Mutating a nanobody against 2-C-methyl-D-erythritol 4-phosphate cytidylyltransferase

Our target was 2-C-methyl-D-erythritol 4-phosphate cytidylyltransferase from Amycolatopsis.

Target sequence: MTKIAALVISDTEGPDILVRVHGEPLLAHTLRGLFEAGCVDRVVVAASARGLEACSEIVGKIPGARQRCRVLPCGADRAESIRLALDALDSFDAGGAPHDAILVHDAARPFVPPVTVRAVVDAVLRGAEAAAPVLPVTDTVKLVDGEGVVVTTEDRSRLRTVQTPFGFTESVLRDAGERGLDPLADPPATVRTVAGHPHAIRLATPFDLAVAEALLLEERA

Starting nanobody, numbered sequentially along the chain: EVQLVESGGGLVQAGGSLRLSCAASGFTFRYQFMTWYRQAPGKEREWVAAILNPRSIVYADSVKGRFTISRDNSKNTVYLQMNSLKPEDTAVYYCNVEDYGDSDSSEFYWGQGTQVTVSS

Predicted complex (target, then binder):
């Protein structure tokens, strides 16, 4: 029996995950997407301290989530939030079996399809120490110097934008956590890529929320 | 049943120190984040600090460097050492835990609170 956990990270300066899209908070959409993947056994949410009670209420309204999900305050940055979440994960299951994979997911990406979550998990289960969903770069990318002057054009066929959830083996992620490193910004292992999805956008602005409303109408089933 | 009992509040001059305690029962203490909140008159309740274990501690910016949260699992007690107190620290301080039990609902449990008054 495989055992998969997800760490859902909200940062203190990120978008308000309590904002509603189609009458539901972003966090509710995020958690539903993770649970609909069918492979995630436990979730730890690291959220802004001001929103902890509201986040816990949201978890309580999702069927079956109370036994599988914990909410705690986020740290000063993502690295600290991951370390705190890993410690909280240990509390779920004092003396429990190790996890076969641990996902790290941005709470501001509420519409990651279940197939993308499963693809990341599968990559780790098949031997990747780290895996992440990616999209091709569709616009021209220029390298600029410290004065903002264009230096060169990058070959976009070799570039990808990265989404979450990232997947890690437990040992790789815990080593990063003990060292205070941000494994998403500076992955401690070779990252295997899987197909990302256009709906897995990060919602940061009012325009992003308008796009999210449209996505929910098109895709939800 | 979950019970939280705060103590250690009082009147202190600015620059002084106080140590708050919260005695807990009715849940598995060592596995839960224990949290301090405070509420000044006419203001919303403000999160202050949380602790799971000595490596998993978070402080609000307004108290960082002045307050120290700690816990003693053998006594089921969480502490808040408050140094360099300022008049704006005046508030009722509450201990809090969220109990996940076997219930399908989250329950936030609060103590009765202990008054801290910092005179200028």

Every structure and change in binding you will hear about was predicted, not measured.

The first mutant was S56I+V58I, in CDR2. Relative to the starting design, it made the predicted interaction far weaker, and it was dropped. The nanobody's Ser56 had hydrogen-bonded to the target's Asp87, while its Val58 lay against the target's Pro73 and Leu84. The mutant could not be placed reliably on the target. Isoleucine has no hydroxyl to offer an aspartate, which may have mattered, but either mutation could have been responsible.

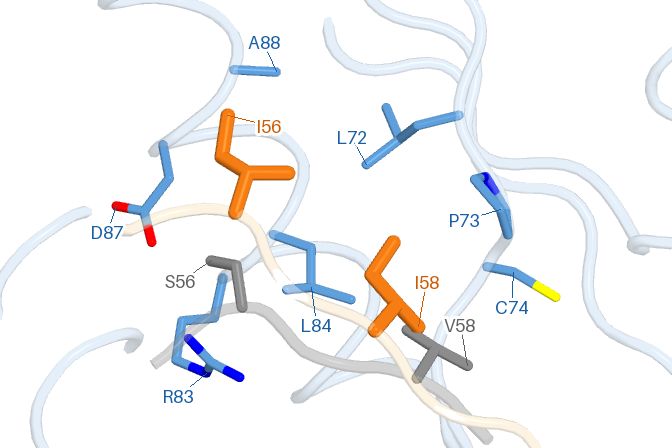
S56I+V58I near the target's Pro73, Leu84 and Asp87, with old side chains in gray, new ones in orange and target residues in blue. Dashes in these pictures mark polar contacts in a single prediction; the text goes by what most predictions agree on, which may be fewer bonds.

Next came G101S, in CDR3. Computationally, this mutant bound comparably to the starting design, which remained the current lead. Neither glycine nor serine made a lasting contact with the target. A backbone hydrogen bond from the nanobody's Ser105 to the target's Arg66 disappeared, apparently at little cost.

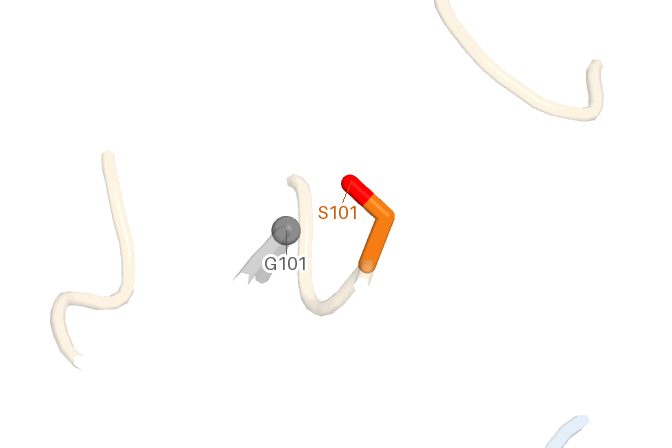
G101S, with no target residue close enough to be drawn.

Under S56M, back in CDR2, predicted binding was far worse than for the current lead. Again the model found no convincing placement, and this time the serine alone had changed. Both replacements at this position were larger and hydrophobic, so I would infer that the target's Asp87 favored a small hydrogen-bonding partner.

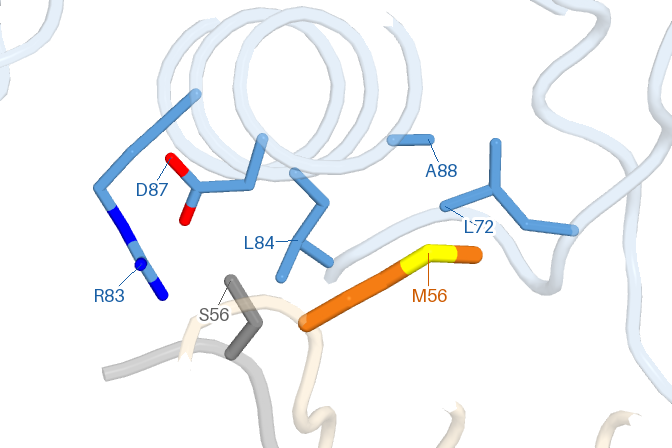
S56M near the target's Arg83, Leu84 and Asp87.

Relative to the current lead, D102K in CDR3 made the modelled interaction neither stronger nor weaker, and it was not kept. The aspartate had only grazed the target's Gln67, and the lysine found no regular partner. Elsewhere, the nanobody's Glu107 gained a salt bridge to the target's Arg66, while its Arg55 came close to the target's like-charged Arg83. Those effects may have offset each other.

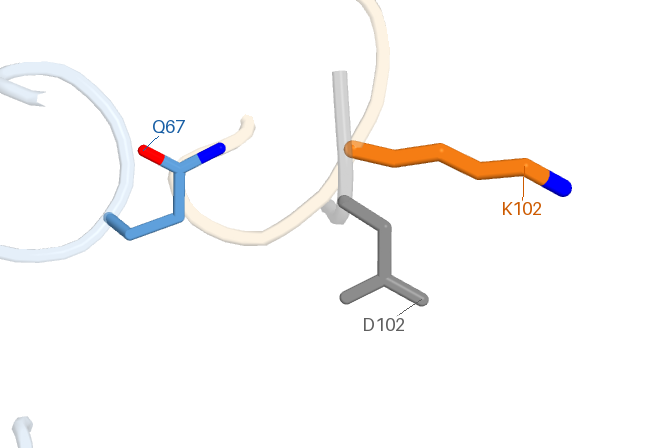
D102K beside the target's Gln67.

Then came E98Q+E107W, both in CDR3. Computationally, this mutant bound favorably compared with the current lead, and it took over that role. Gln98 kept the glutamate's hydrogen bond to the target's Ser56 while shedding the charge. Glu107 had lacked a stable partner, whereas Trp107 rested against the target's Arg66, and a broad aromatic ring generally suits an arginine. The nanobody's Ala50 also reached the target's Pro73, and its Ser105 lost the bond to Arg66. We cannot divide the credit between the mutations.

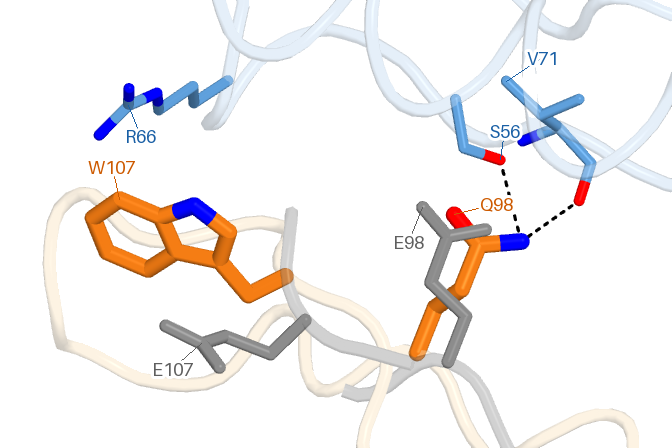
E98Q+E107W with the target's Ser56, Arg66 and Val71.

Under F33W+S105I, in CDR1 and CDR3 respectively, predicted binding was worse than for the current lead. Phe33 had sat against the target's Leu72, and tryptophan extended that contact to Pro73 and Leu84. Isoleucine lost Ser105's faint contact with the target's Arg66. The nanobody's Asp104 also lost its backbone hydrogen bond to that arginine, although Trp107 gained contacts with the target's Ser56 and Val59. The cause stayed unclear, but touching more of the target did not guarantee a gain.

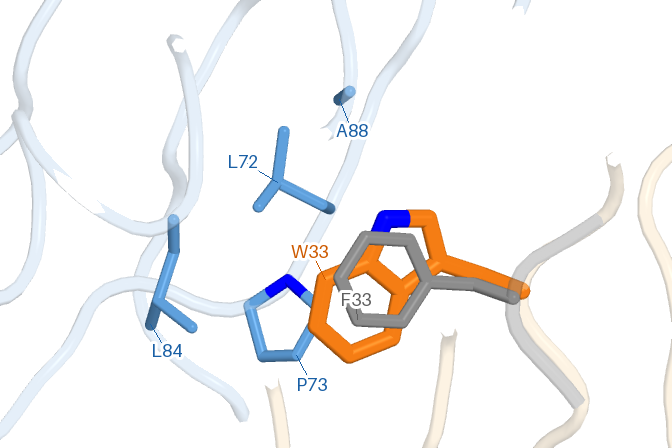
F33W among the target's Leu72, Pro73, Leu84 and Ala88.

Relative to the current lead, R55L in CDR2 made the predicted interaction weaker. Arg55 had formed a backbone hydrogen bond to the target's Arg83 and a salt bridge to its Asp87. Leucine preserved the backbone bond, which needs no particular side chain, but could not pair with a carboxylate. The missing positive charge was the likeliest explanation.

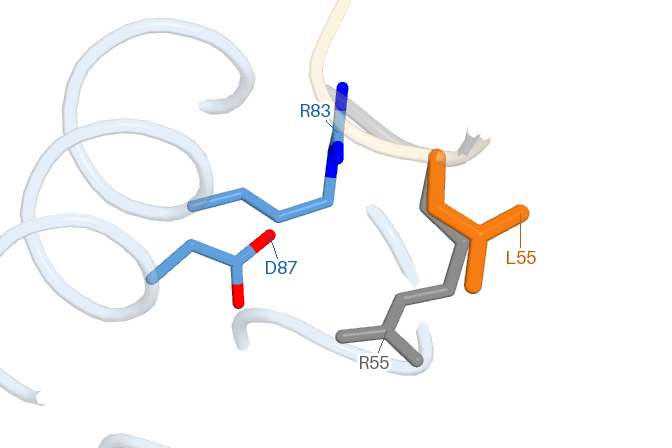
R55L beside the target's Arg83 and Asp87.

Computationally, the nanobody carrying I57P, also in CDR2, bound very unfavorably compared with the current lead. Ile57 had merely brushed the target's Leu84, yet the mutant had no dependable docked position. Proline restricts the backbone and removes its amide hydrogen, so it may have distorted the segment that presented the nanobody's Ser56 and Val58.

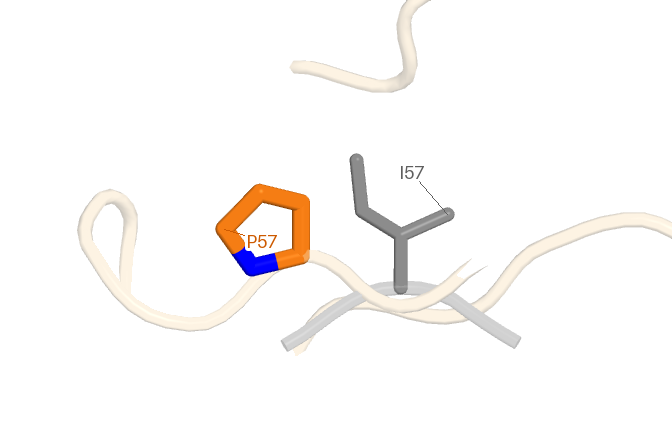
I57P, with no target residue near enough to appear.

Under V58F+D104S, in CDR2 and CDR3, modelled binding was far worse than for the current lead. Phenylalanine met the same target residues as valine, Pro73 and Leu84, and serine kept Asp104's backbone hydrogen bond to the target's Arg66. The surroundings shifted, however. The nanobody's Phe33 gained contact with Pro73 as its Ala50 lost it, and Gln98 traded its bond to the target's Ser56 for contact with Val71. Crowding by the ring was plausible, but so was a cost from removing a negative charge near Arg66.

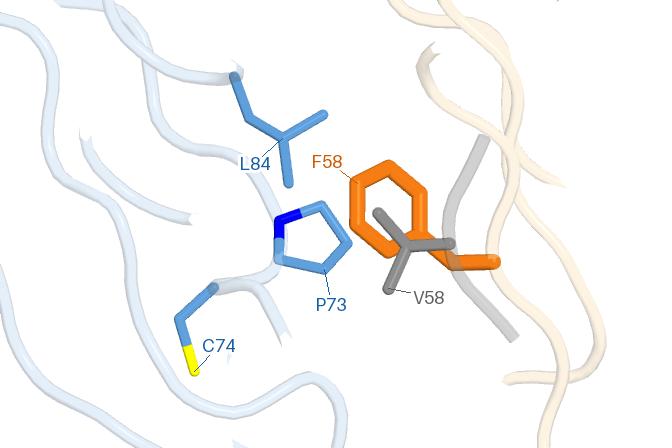
V58F against the target's Pro73, Cys74 and Leu84.

Relative to the current lead, Y100D in CDR3 made the predicted interaction stronger, and we carried it forward. Tyrosine had lain along Arg70, on a strand of the target, and hydrogen-bonded to the backbone of the neighboring Val71. Aspartate replaced these contacts with a salt bridge to Arg70, suggesting that this arginine-bearing patch preferred a complementary charge. Meanwhile, the nanobody's Tyr31 settled against the target's Ser91, Trp107 reached its Val59, and Gln98 moved from its Ser56 toward Val71.

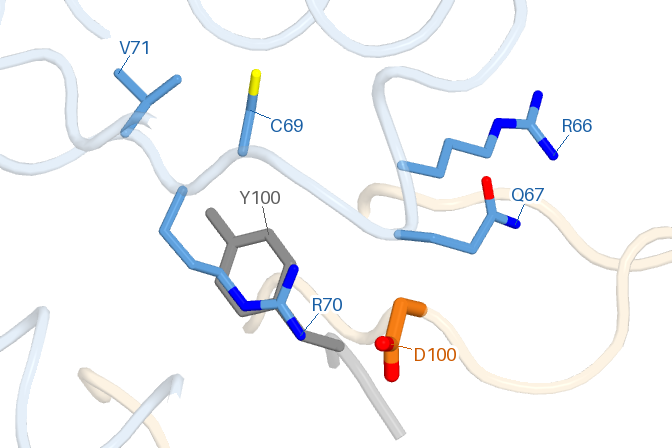
Y100D with the target's Arg66, Arg70 and Val71.

Computationally, the mutant carrying Y31A+Q98L, in CDR1 and CDR3, bound unfavorably compared with the current lead. Tyr31 had covered the target's Ser91 and Ala94, while alanine offered only a backbone hydrogen bond to Ser91. Gln98 had nestled against the target's Val71 and hydrogen-bonded to its backbone, whereas leucine only skimmed that area. Among other shifts, the nanobody's Asp99 gained a salt bridge to the target's Arg70, and its Arg45 lost one to Glu53. Losing either the ring or the amide could have explained the decline.

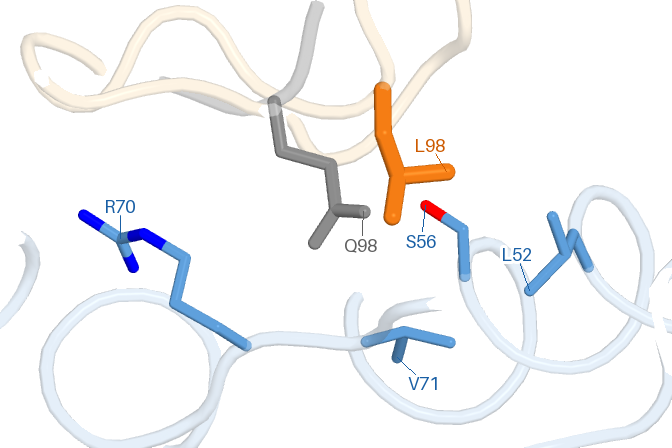
Q98L near the target's Leu52, Ser56, Arg70 and Val71.

Under L52S, in CDR2, predicted binding was far worse than for the current lead. The nanobody's Leu52 had pressed against Asp87 and Ser91 on a target helix, and serine hardly reached them. The nanobody's Arg55 and Ser56 both lost their bonds to Asp87, and even the salt bridge from its Asp100 to the target's Arg70 disappeared. I would infer that leucine's bulk helped seat the loop so that polar contacts could form.

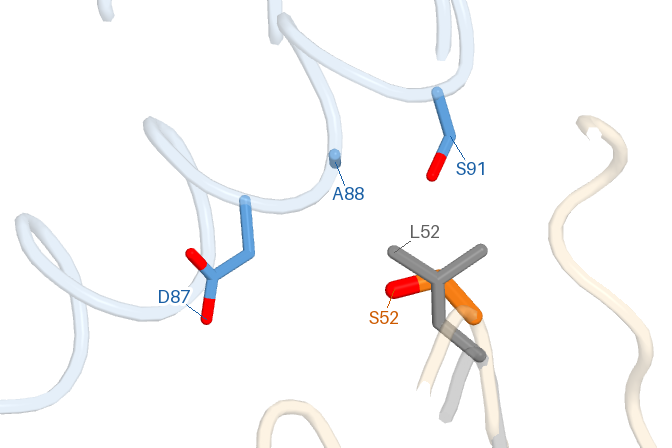
L52S facing the target's Asp87, Ala88 and Ser91.

Relative to the current lead, F108L in CDR3 made the modelled interaction stronger, and this mutant became the lead. Phenylalanine had rested on the target's Glu53 and Ser56, while leucine sat against Ser56 and Glu57 on the same helix. Next door, the nanobody's Trp107 exchanged its packing against that serine for a hydrogen bond to the serine's backbone. The smaller, more flexible side chain may have let the loop fit the helix better.

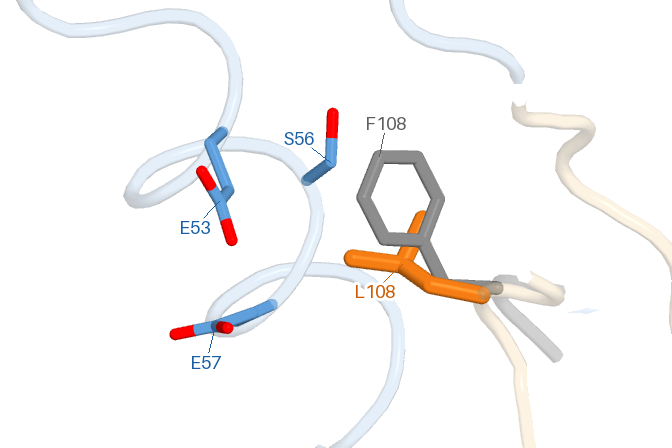
F108L along the target's Glu53, Ser56 and Glu57.

Computationally, the nanobody carrying N53Y, in CDR2, bound unfavorably compared with the current lead. Asparagine had made only glancing contact with the target's Asp87. Tyrosine reached the target's Ser91, but the nanobody's Leu52 lost its hold on both residues, and its Phe33 slipped from the target's Ala88 toward Val71. The new ring seemed to win its contact by displacing a more useful neighbor.

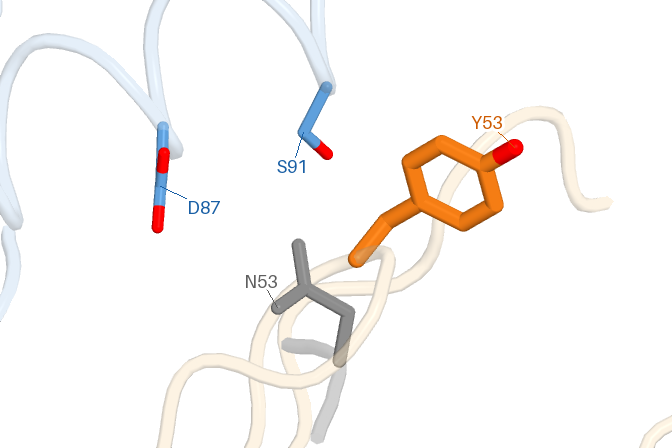
N53Y near the target's Asp87 and Ser91.

That left E98Q+Y100D+E107W+F108L as the best design overall, predicted to bind far better than the start, with a confidently modelled interface.

Final sequence: EVQLVESGGGLVQAGGSLRLSCAASGFTFRYQFMTWYRQAPGKEREWVAAILNPRSIVYADSVKGRFTISRDNSKNTVYLQMNSLKPEDTAVYYCNVQDDGDSDSSWLYWGQGTQVTVSS

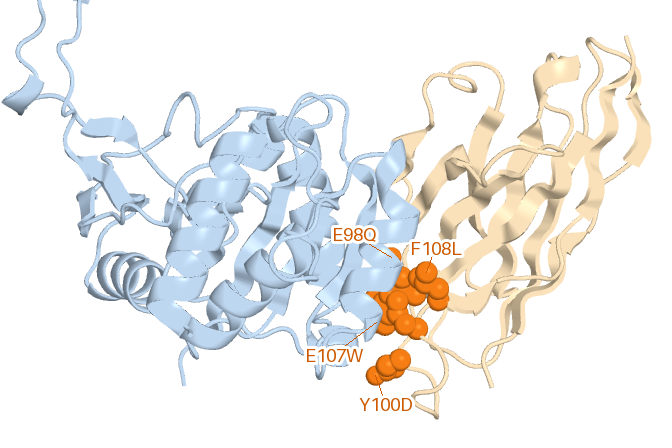
The final complex, with the target in pale blue, the nanobody in pale orange and the side chains that differ from the start as orange spheres.

So what did this target want from a binder? Around its Leu84, Asp87 and Ser91, the predictions favored the original CDR2: hydrophobic bulk at Leu52, a positive charge at Arg55 and a small hydrogen-bonding side chain at Ser56. Less certainly, they favored keeping Val58 compact against the target's Pro73, with Tyr31 and Phe33 contributing aromatic surfaces from CDR1. The framework's Tyr37, Arg45, Trp47 and Trp110 also met the target, around its Leu52 and Glu53, but were never varied.

In CDR3, the predictions favored aspartate at position 100 near the target's Arg66 and Arg70, and leucine at 108 against its Ser56 and Glu57. They also favored, as a pair, a neutral amide at 98 by the target's Ser56 and Val71 and tryptophan at 107 against its Arg66. I would trust the general chemistry more than the exact pairings. In the final model, the nanobody's Asp100 lay against Arg66 instead of bridging to Arg70, and its Arg55 paired with the target's Glu178 instead of Asp87.

The mutations at nanobody positions 101 and 102 made little predicted difference. What the predictions argued against was disturbing CDR2, whether by shrinking Leu52, putting a large ring at 53, removing the charge at 55, placing a larger hydrophobic residue at 56 or introducing proline at 57.